The surface that the binder covered on its target, a Rap1a immunity protein domain-containing protein from Gammaproteobacteria, was formed by helical segments and their neighbouring loops. It mixed aromatic and aliphatic side chains with polar and charged ones. The binder was a helical miniprotein of 65 residues. All structures and binding outcomes described here were computed, and none was measured.

Target sequence: MSILSRVIGTRKIFIVSLLWTLSASLPAQDVQGNYNVMGLGNNSCSAYVHEHAAHAAYYLSWLAGYMTAYNYTQEDTYSIFSETKNVMQIETWLLDYCKFNGEETFEQATKSLIRNMKYFRIRSKE

Starting binder sequence: MKPDSKFFMFRLITKAHRKDGDAEDVIEELLEAWRRGDEARIMEILRDFFGDDADDVFEEALRFA

A model of the two together, with the target as the first chain:
């Protein structure tokens, strides 16, 4: 058995192992890592803070749609948060976040909200 | 607001991620202590992670904006 045959066999094993790890990490965006944000989610955090008093229901409707898609696409997730009566707490969190992150979009603020709320998600309908 | 509130813990988690984006081990310890109602353990974890800022972090998480 030649030294080259041993090296080739070892590289095949490493390549298969590497491909499995890469497949687990691939994004669902375009090949450049971009995606479009539609509707009010593309508005700036500064715009949200300024408009909140007059347009809160529109931002909440957009937020509800985004969270519904999150619930649908994430394993072990019935609902990203457990209580609808906590709308005021969520709005307070988003306003505070956006006051300090004015250049970010409302969609980016929503992603940050989810990142910090996911520990309290409802896993099953019960 | 009481420290057994889920929004208290939500605010602590927010501050932990703000300090270190990879704070998952600290967050899991906080959640475990919080589920038990172990406030002394929560403070111990906060002192370890936030140092001298721990008391301010705890009090800010209790404050409702």
């Amino acid at each position: 058995m030649s030294i080259l045959s041993r090296v080739i066999g070892t590289r095949k094993i490493f390549i298969v192992s590497l491909l499995w790890t890469l497949s687990a990490s691939l994004p669902a965006q375009d090949v450049q890592g971009n995606y479009n944000v539609m509707g009010l989610g593309n508005n700036s955090c500064s715009a949200y803070v300024h408009e909140h008093a007059a347009h809160a229901a529109y931002y909440l409707s957009w937020l509800a749609g985004y969270m519904t898609a999150y619930n649908y696409t994430q394993e072990d997730t019935y609902s990203i948060f457990s209580e609808t009566k906590n709308v005021m707490q969520i709005e307070t969190w988003l306003l505070d976040y956006c006051k300090f992150n004015g250049e970010e979009t409302f969609e980016q603020a929503t992603k940050s909200l989810i990142r910090n709320m996911k520990y309290f998600r409802i896993r099953s309908k019960e | 607001m009481k420290p057994d509130s889920k929004f208290f813990m939500f605010r602590l988690i927010t501050k932990a991620h703000r300090k270190d984006g990879d704070a998952e081990d600290v967050i899991e310890e906080l959640l475990e202590a919080w589920r038990r109602g172990d406030e002394a353990r929560i403070m111990e974890i906060l002192r370890d992670f936030f140092g001298d800022d721990a008391d301010d972090v705890f009090e800010e998480a209790l404050r409702f904006a």

In the starting model, the binder's first helix made most of the interface. Its Phe7 lay against target Asn86 and Gln89, Phe10 against Trp93, Leu113, Asn116, Met117 and Phe120, and Ile13 against Asn116, Tyr119 and Phe120. Binder Thr14 and His17 formed hydrogen bonds with target Trp93 and Asn116, respectively. The second helix met target Tyr119 and Phe120, while Phe64 in the fourth rested on target Gln89. A script chose the mutations, and each design was built on and compared with the best so far, termed the incumbent.

The I13A+E28P variant was predicted to bind the target worse than the starting design. Binder Ile13 had packed against target Asn116, Tyr119 and Phe120, whereas Glu28, in the second helix, had only grazed Tyr119. The variant could not be placed reliably on the target. Alanine removes most of a hydrophobic side chain and proline disrupts helical hydrogen bonding, so either mutation might have been responsible.

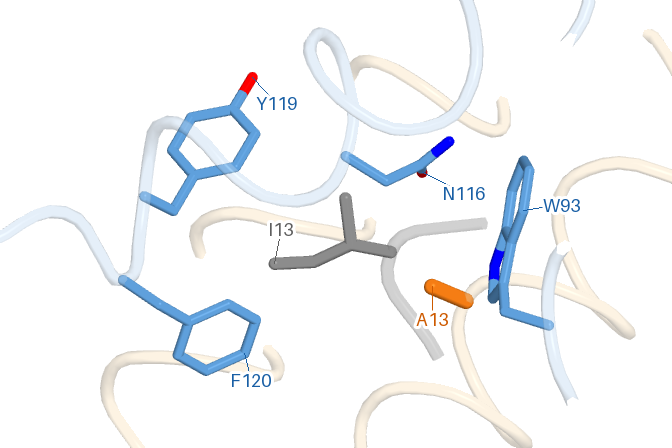
The I13A site, with the old side chain in gray, the new one in orange, and target Trp93, Asn116, Tyr119 and Phe120 in blue. Each close-up shows one of several predicted models, with close polar atoms joined by dashes; the text goes by what most predictions agree on, which may be fewer bonds.

For I13Q, predicted binding was down. Again no dependable complex emerged, but here the loss could be assigned to binder position 13 alone. Glutamine offers a polar amide where isoleucine had offered branched hydrocarbon, which probably suited the rings of target Tyr119 and Phe120 less well.

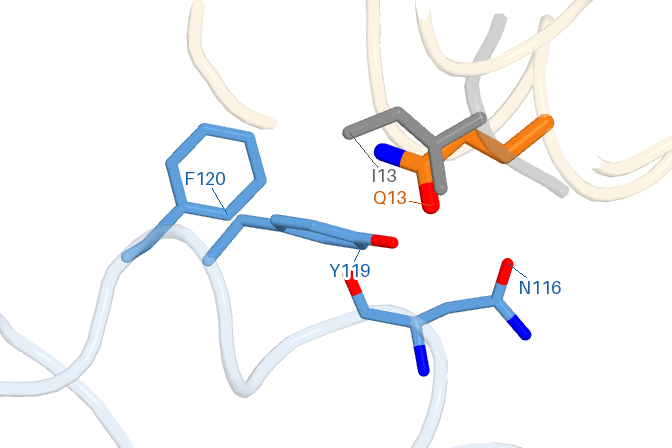
The I13Q site with target Asn116, Tyr119 and Phe120.

When I27G+A65Q was applied, contact with the target was expected to weaken. Ile27, in the binder's second helix, had leaned on target Tyr119, while the terminal Ala65 had no consistent partner. The variant's position on the target was uncertain. Glycine both deletes a packing side chain and loosens a helix, making it the likelier cause, although the mutations were not separated.

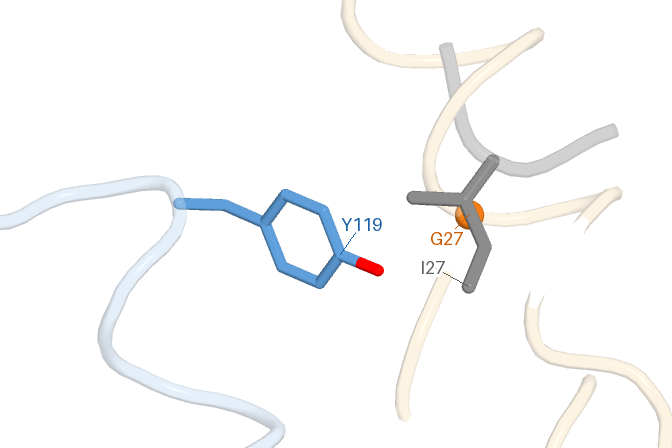
The I27G site with target Tyr119.

The H17E+F64T variant was modelled as a poorer binder. Binder His17 had lain against target Arg115 and Tyr119 while hydrogen bonding to Asn116, and Phe64 had covered target Gln89. Both rings were lost, and no trustworthy arrangement was found. A glutamate near Arg115 might have seemed attractive, but any benefit from its charge was not evident in this pair.

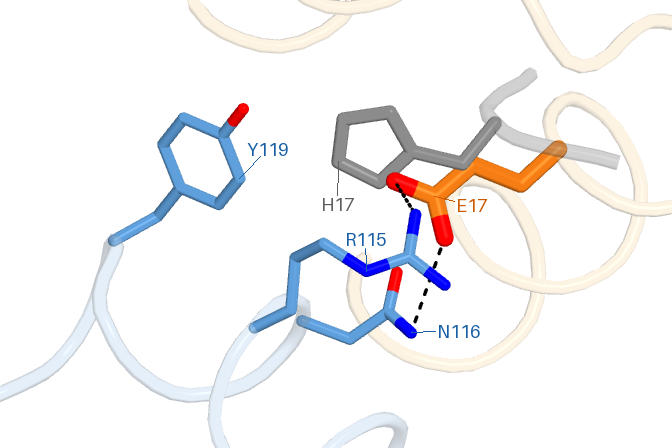
The H17E site with target Arg115, Asn116 and Tyr119.

With H17R, computed binding was essentially flat, and the starting design remained the incumbent. Like histidine, the binder's new arginine packed on target Arg115 and hydrogen bonded to Asn116. It also formed hydrogen bonds to Tyr119 and the backbone of Arg115, but brought two positive charges close together. The added bonds and the repulsion may have roughly cancelled.

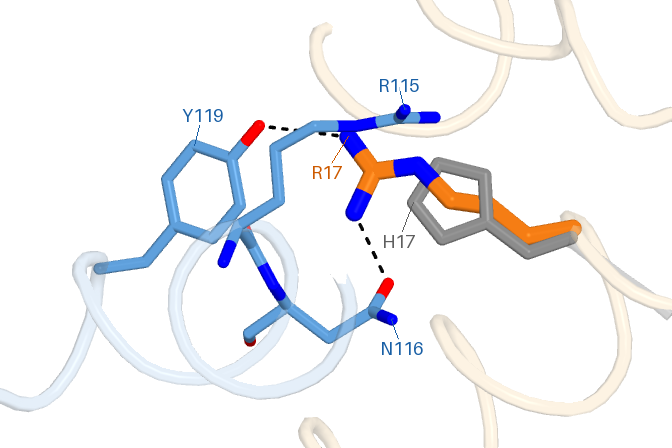
The H17R site, with the old binder laid onto the new pose, beside target Arg115, Asn116 and Tyr119.

When F7W was introduced, the interaction was expected to strengthen greatly. Phe7, in the binder's first helix, had touched target Asn86 and Gln89; tryptophan kept these partners and extended to Ile90 and Met117. The larger indole ring apparently reached hydrophobic surface that phenylalanine had left unused. Elsewhere, binder Arg11 settled against target Trp93, and Phe64 gained packing on target Thr92 and a backbone hydrogen bond to Gln89. This design became the incumbent.

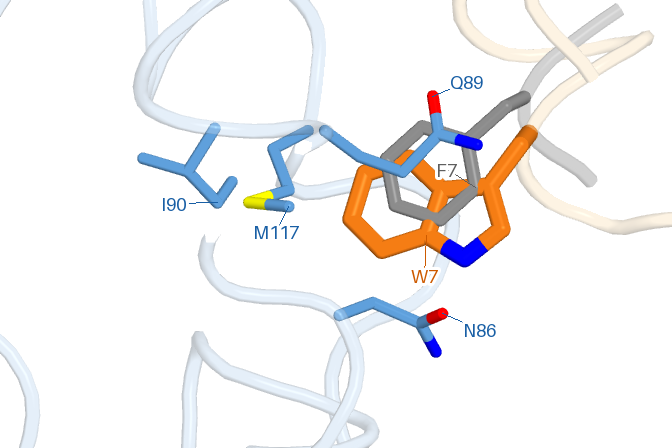
The F7W site with target Asn86, Gln89, Ile90 and Met117.

The H17R variant of this new incumbent was predicted to bind less well. The arginine made the same contacts as before, including the close approach to the like charge of target Arg115. Binder Trp7 gained a hydrogen bond to target Gln89, but Arg11 lost its packing on Trp93 and Phe64 its backbone bond to Gln89. Since the local contacts matched the earlier case, these distant changes may explain why a previously neutral mutation now carried a cost.

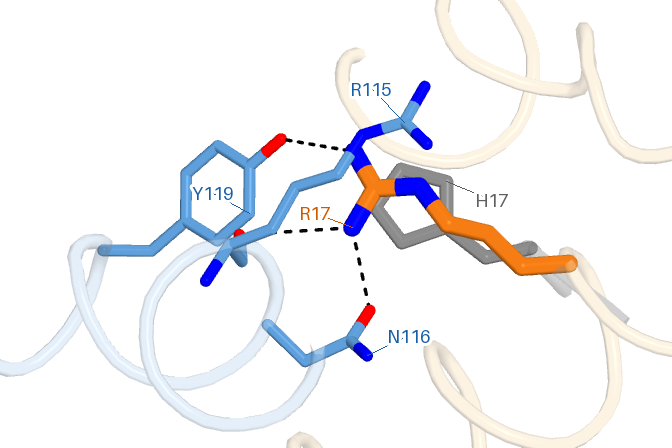
The H17R site with target Arg115, Asn116 and Tyr119.

For I13T, predicted binding fell sharply. The packing of binder Ile13 on target Asn116, Tyr119 and Phe120 gave way to a model with no credible placement. Threonine shares the branching of isoleucine but is shorter and bears a hydroxyl. Together with the alanine and glutamine results, this suggested that the position needed both bulk and hydrophobicity.

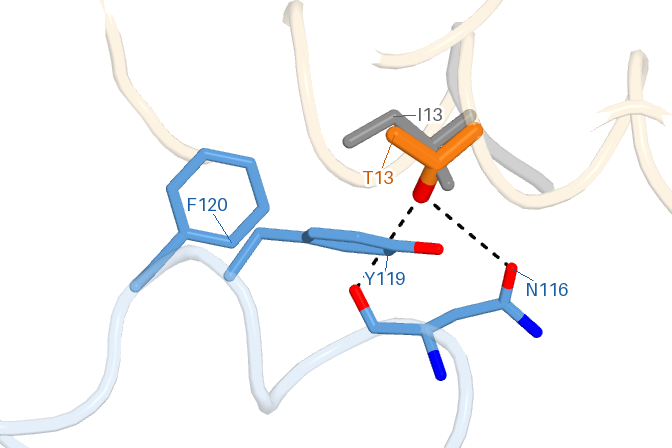
The I13T site with target Asn116, Tyr119 and Phe120.

When R11Y+K15R was applied to the first helix, the association was expected to tighten. Binder Arg11 had packed on target Trp93 and formed a salt bridge with Asp96, yet its replacement had no steady contact, and neither did lysine or arginine at position 15. Binder Phe64 gained packing on target Gln89 and Trp93 while losing its backbone bond to Gln89. That rearrangement may have helped, but contacts at the mutated sites did not explain the gain, and neither mutation could be credited alone. Both were carried forward.

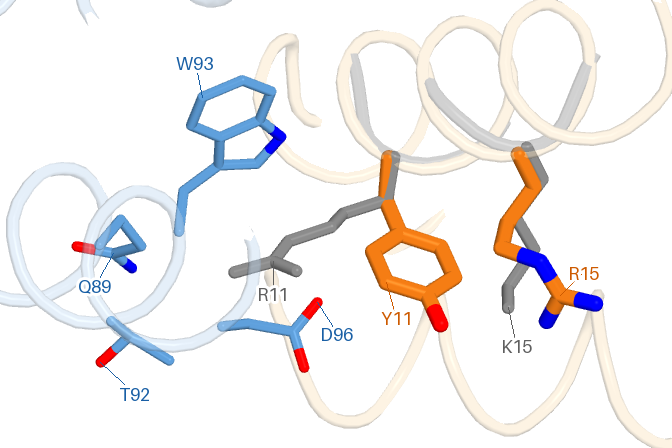
The R11Y+K15R sites with target Gln89, Thr92, Trp93 and Asp96.

The I27L+W34L variant was predicted to bind far worse. In the binder's second helix, Ile27 had supported target Tyr119 and Trp34 had supported Phe120. Although leucine kept both positions hydrophobic, the complex could no longer be modelled with confidence. The altered branching at one site, the smaller side chain at the other, or both may have spoiled the fit around these target rings.

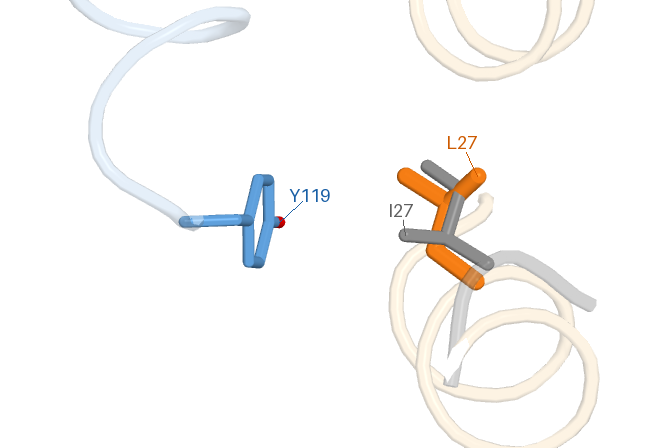
The I27L site with target Tyr119.

For M9I+H17T, computed binding was down steeply. Binder Met9 had rested on target Phe120, and His17 had packed on Arg115 and hydrogen bonded to Asn116. No reliable binding mode remained. Both replacements are shorter and β-branched, so they may have fallen short of their partners or strained the first helix; their separate effects were unknown.

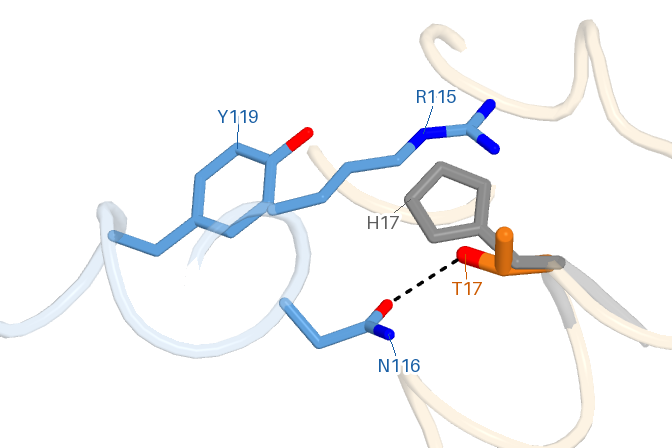
The H17T site with target Arg115, Asn116 and Tyr119.

When T14S was introduced, contact with the target was expected to strengthen. Serine at this first-helix position retained threonine's hydrogen bond and packing with target Trp93 and added packing on Asn116, although binder Trp7 lost touch with target Met117. Removing the methyl group while keeping the hydroxyl plausibly let the helix sit more comfortably between Trp93 and Asn116. The design became the incumbent.

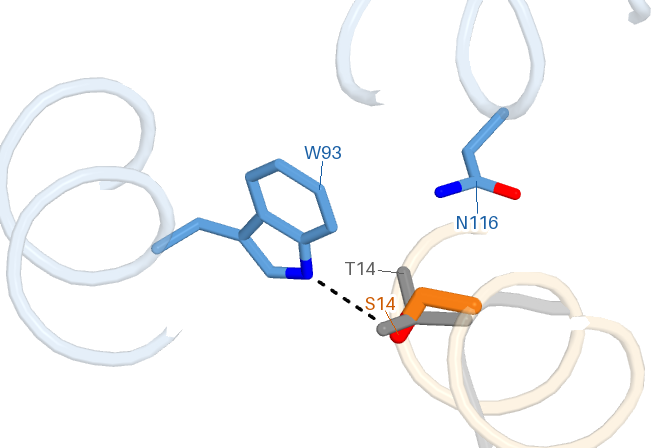
The T14S site with target Trp93 and Asn116.

The H17R variant, now built on the serine-containing incumbent, was predicted to bind worse. Arginine kept histidine's partners and again added hydrogen bonds to target Tyr119 and the Arg115 backbone. Its charge, however, lay near both Arg115 and Lys118 of the target, and binder Ser14 lost its packing on Asn116. In none of the three backgrounds had the extra bonds brought a gain, perhaps because this edge of the target was already positive.

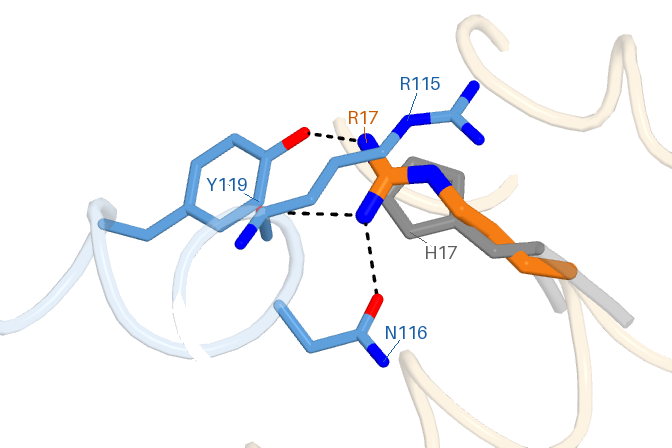
The H17R site with target Arg115, Asn116 and Tyr119.

For S14V, predicted binding dropped substantially. Valine still touched target Asn116 but lost both the hydrogen bond and the packing that serine had made with Trp93. Binder Phe64 also left target Gln89 and Thr92, although Trp7 regained Met117. Because valine is nearly the shape of the previously tolerated threonine, the missing hydroxyl was a more likely cause than size alone.

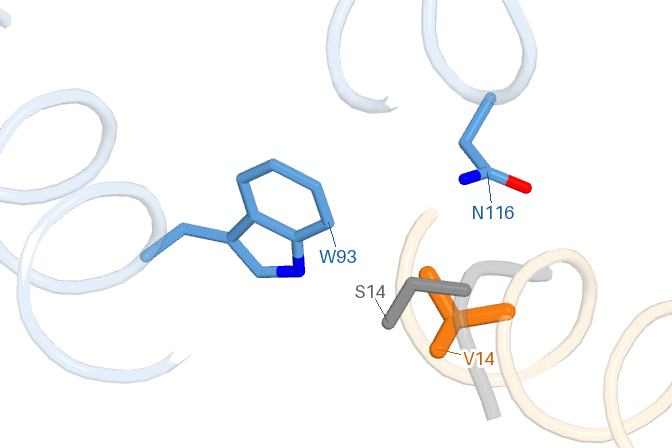
The S14V site with target Trp93 and Asn116.

When F10N+A65M was applied, the interaction was expected to weaken greatly. Binder Phe10 had sat among target Trp93, Leu113, Asn116 and Met117; asparagine gained a hydrogen bond to Asn116 but no longer reached Leu113. Met65 lacked the backbone bond that Ala65 had by then formed with target Gln89. Binder Trp7 picked up target Trp93, Leu113 and Met117, while Ser14 lost its bond to Trp93 and its packing on Asn116, and His17 its bond to Asn116. A small amide probably filled this hydrophobic site poorly, though the terminal mutation may have contributed.

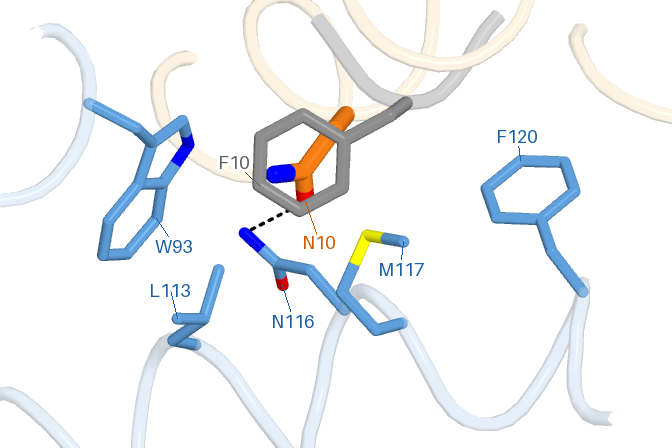
The F10N site with target Trp93, Leu113, Asn116, Met117 and Phe120.

The S14E+E24P variant was modelled as a much poorer binder. Binder Ser14 had hydrogen bonded to target Trp93, and Glu24, in the second helix, to target Tyr119. The prediction gave no convincing complex. Glutamate may have been too large and charged for serine's place, while proline removed a bonding side chain and could have distorted the helix.

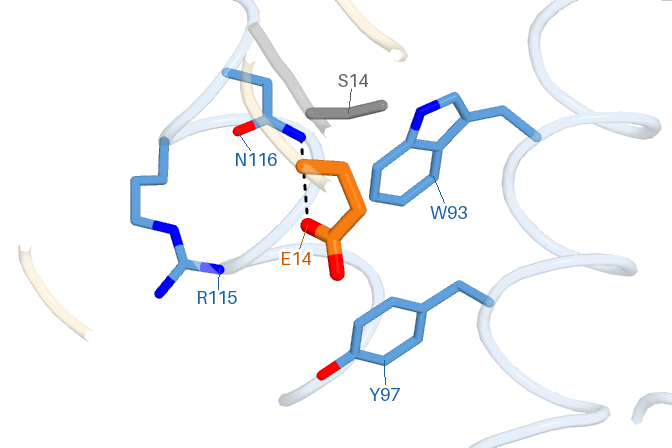
The S14E site with target Trp93, Tyr97, Arg115 and Asn116.

With G21E, computed binding was about unchanged. Gly21, in a binder loop, had formed a backbone hydrogen bond with target Arg115; glutamate replaced this with a salt bridge to the same residue, and binder Trp7 regained target Met117. One polar interaction appeared to have been traded for another of similar worth, and the incumbent was kept.

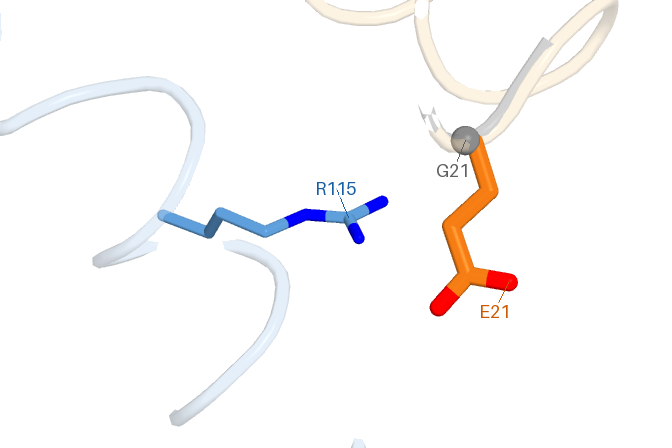
The G21E site with target Arg115.

The best design overall therefore carried F7W+R11Y+T14S+K15R. It had a confidently modelled interface and was predicted to bind far better than the starting design.

Final binder sequence: MKPDSKWFMFYLISRAHRKDGDAEDVIEELLEAWRRGDEARIMEILRDFFGDDADDVFEEALRFA

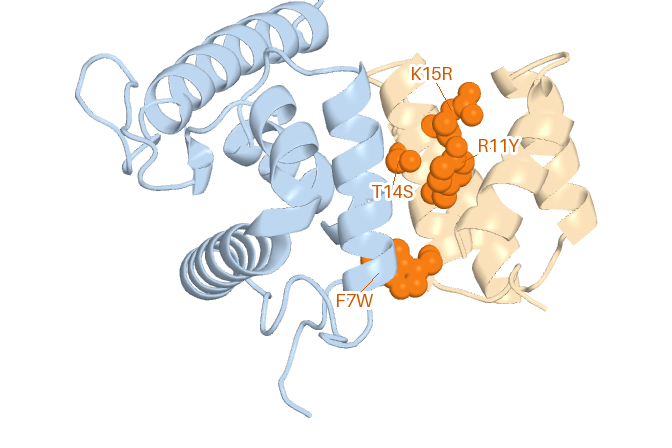
The final complex, with the target in pale blue, the binder in pale orange and the side chains that differ from the start as orange spheres.

Taken together, the predictions favored an interface carried by the binder's first helix. Position 7 was best served by a large aromatic, tryptophan, which in the final model lay against target Phe81, Asn86, Gln89 and Ile90 and hydrogen bonded to Asn86. Position 13 called for hydrophobic bulk against target Tyr119 and Phe120, and position 14 for a small hydroxyl side chain, preferably serine, bonded to target Trp93. Histidine at 17, bonded to target Asn116, was never bettered. Paired mutations gave less direct support for keeping Phe10 against target Leu113 and Met117, Met9, Ile27 and Trp34 around target Tyr119 and Phe120, and Phe64 near target Gln89. Tyr11 and Arg15 were favored as a pair, without steady contacts of their own.

The predictions argued against smaller or polar residues at binder position 13, loss of the hydroxyl at 14, and added positive charge beside target Arg115 and Lys118. Proline or glycine introduced into the second helix appeared only in paired designs, all with weaker predicted binding. Extra hydrogen bonds or salt bridges at the Arg115 edge brought no computed gain; the models instead favored fuller hydrophobic packing and a well-fitted hydroxyl beside target Trp93.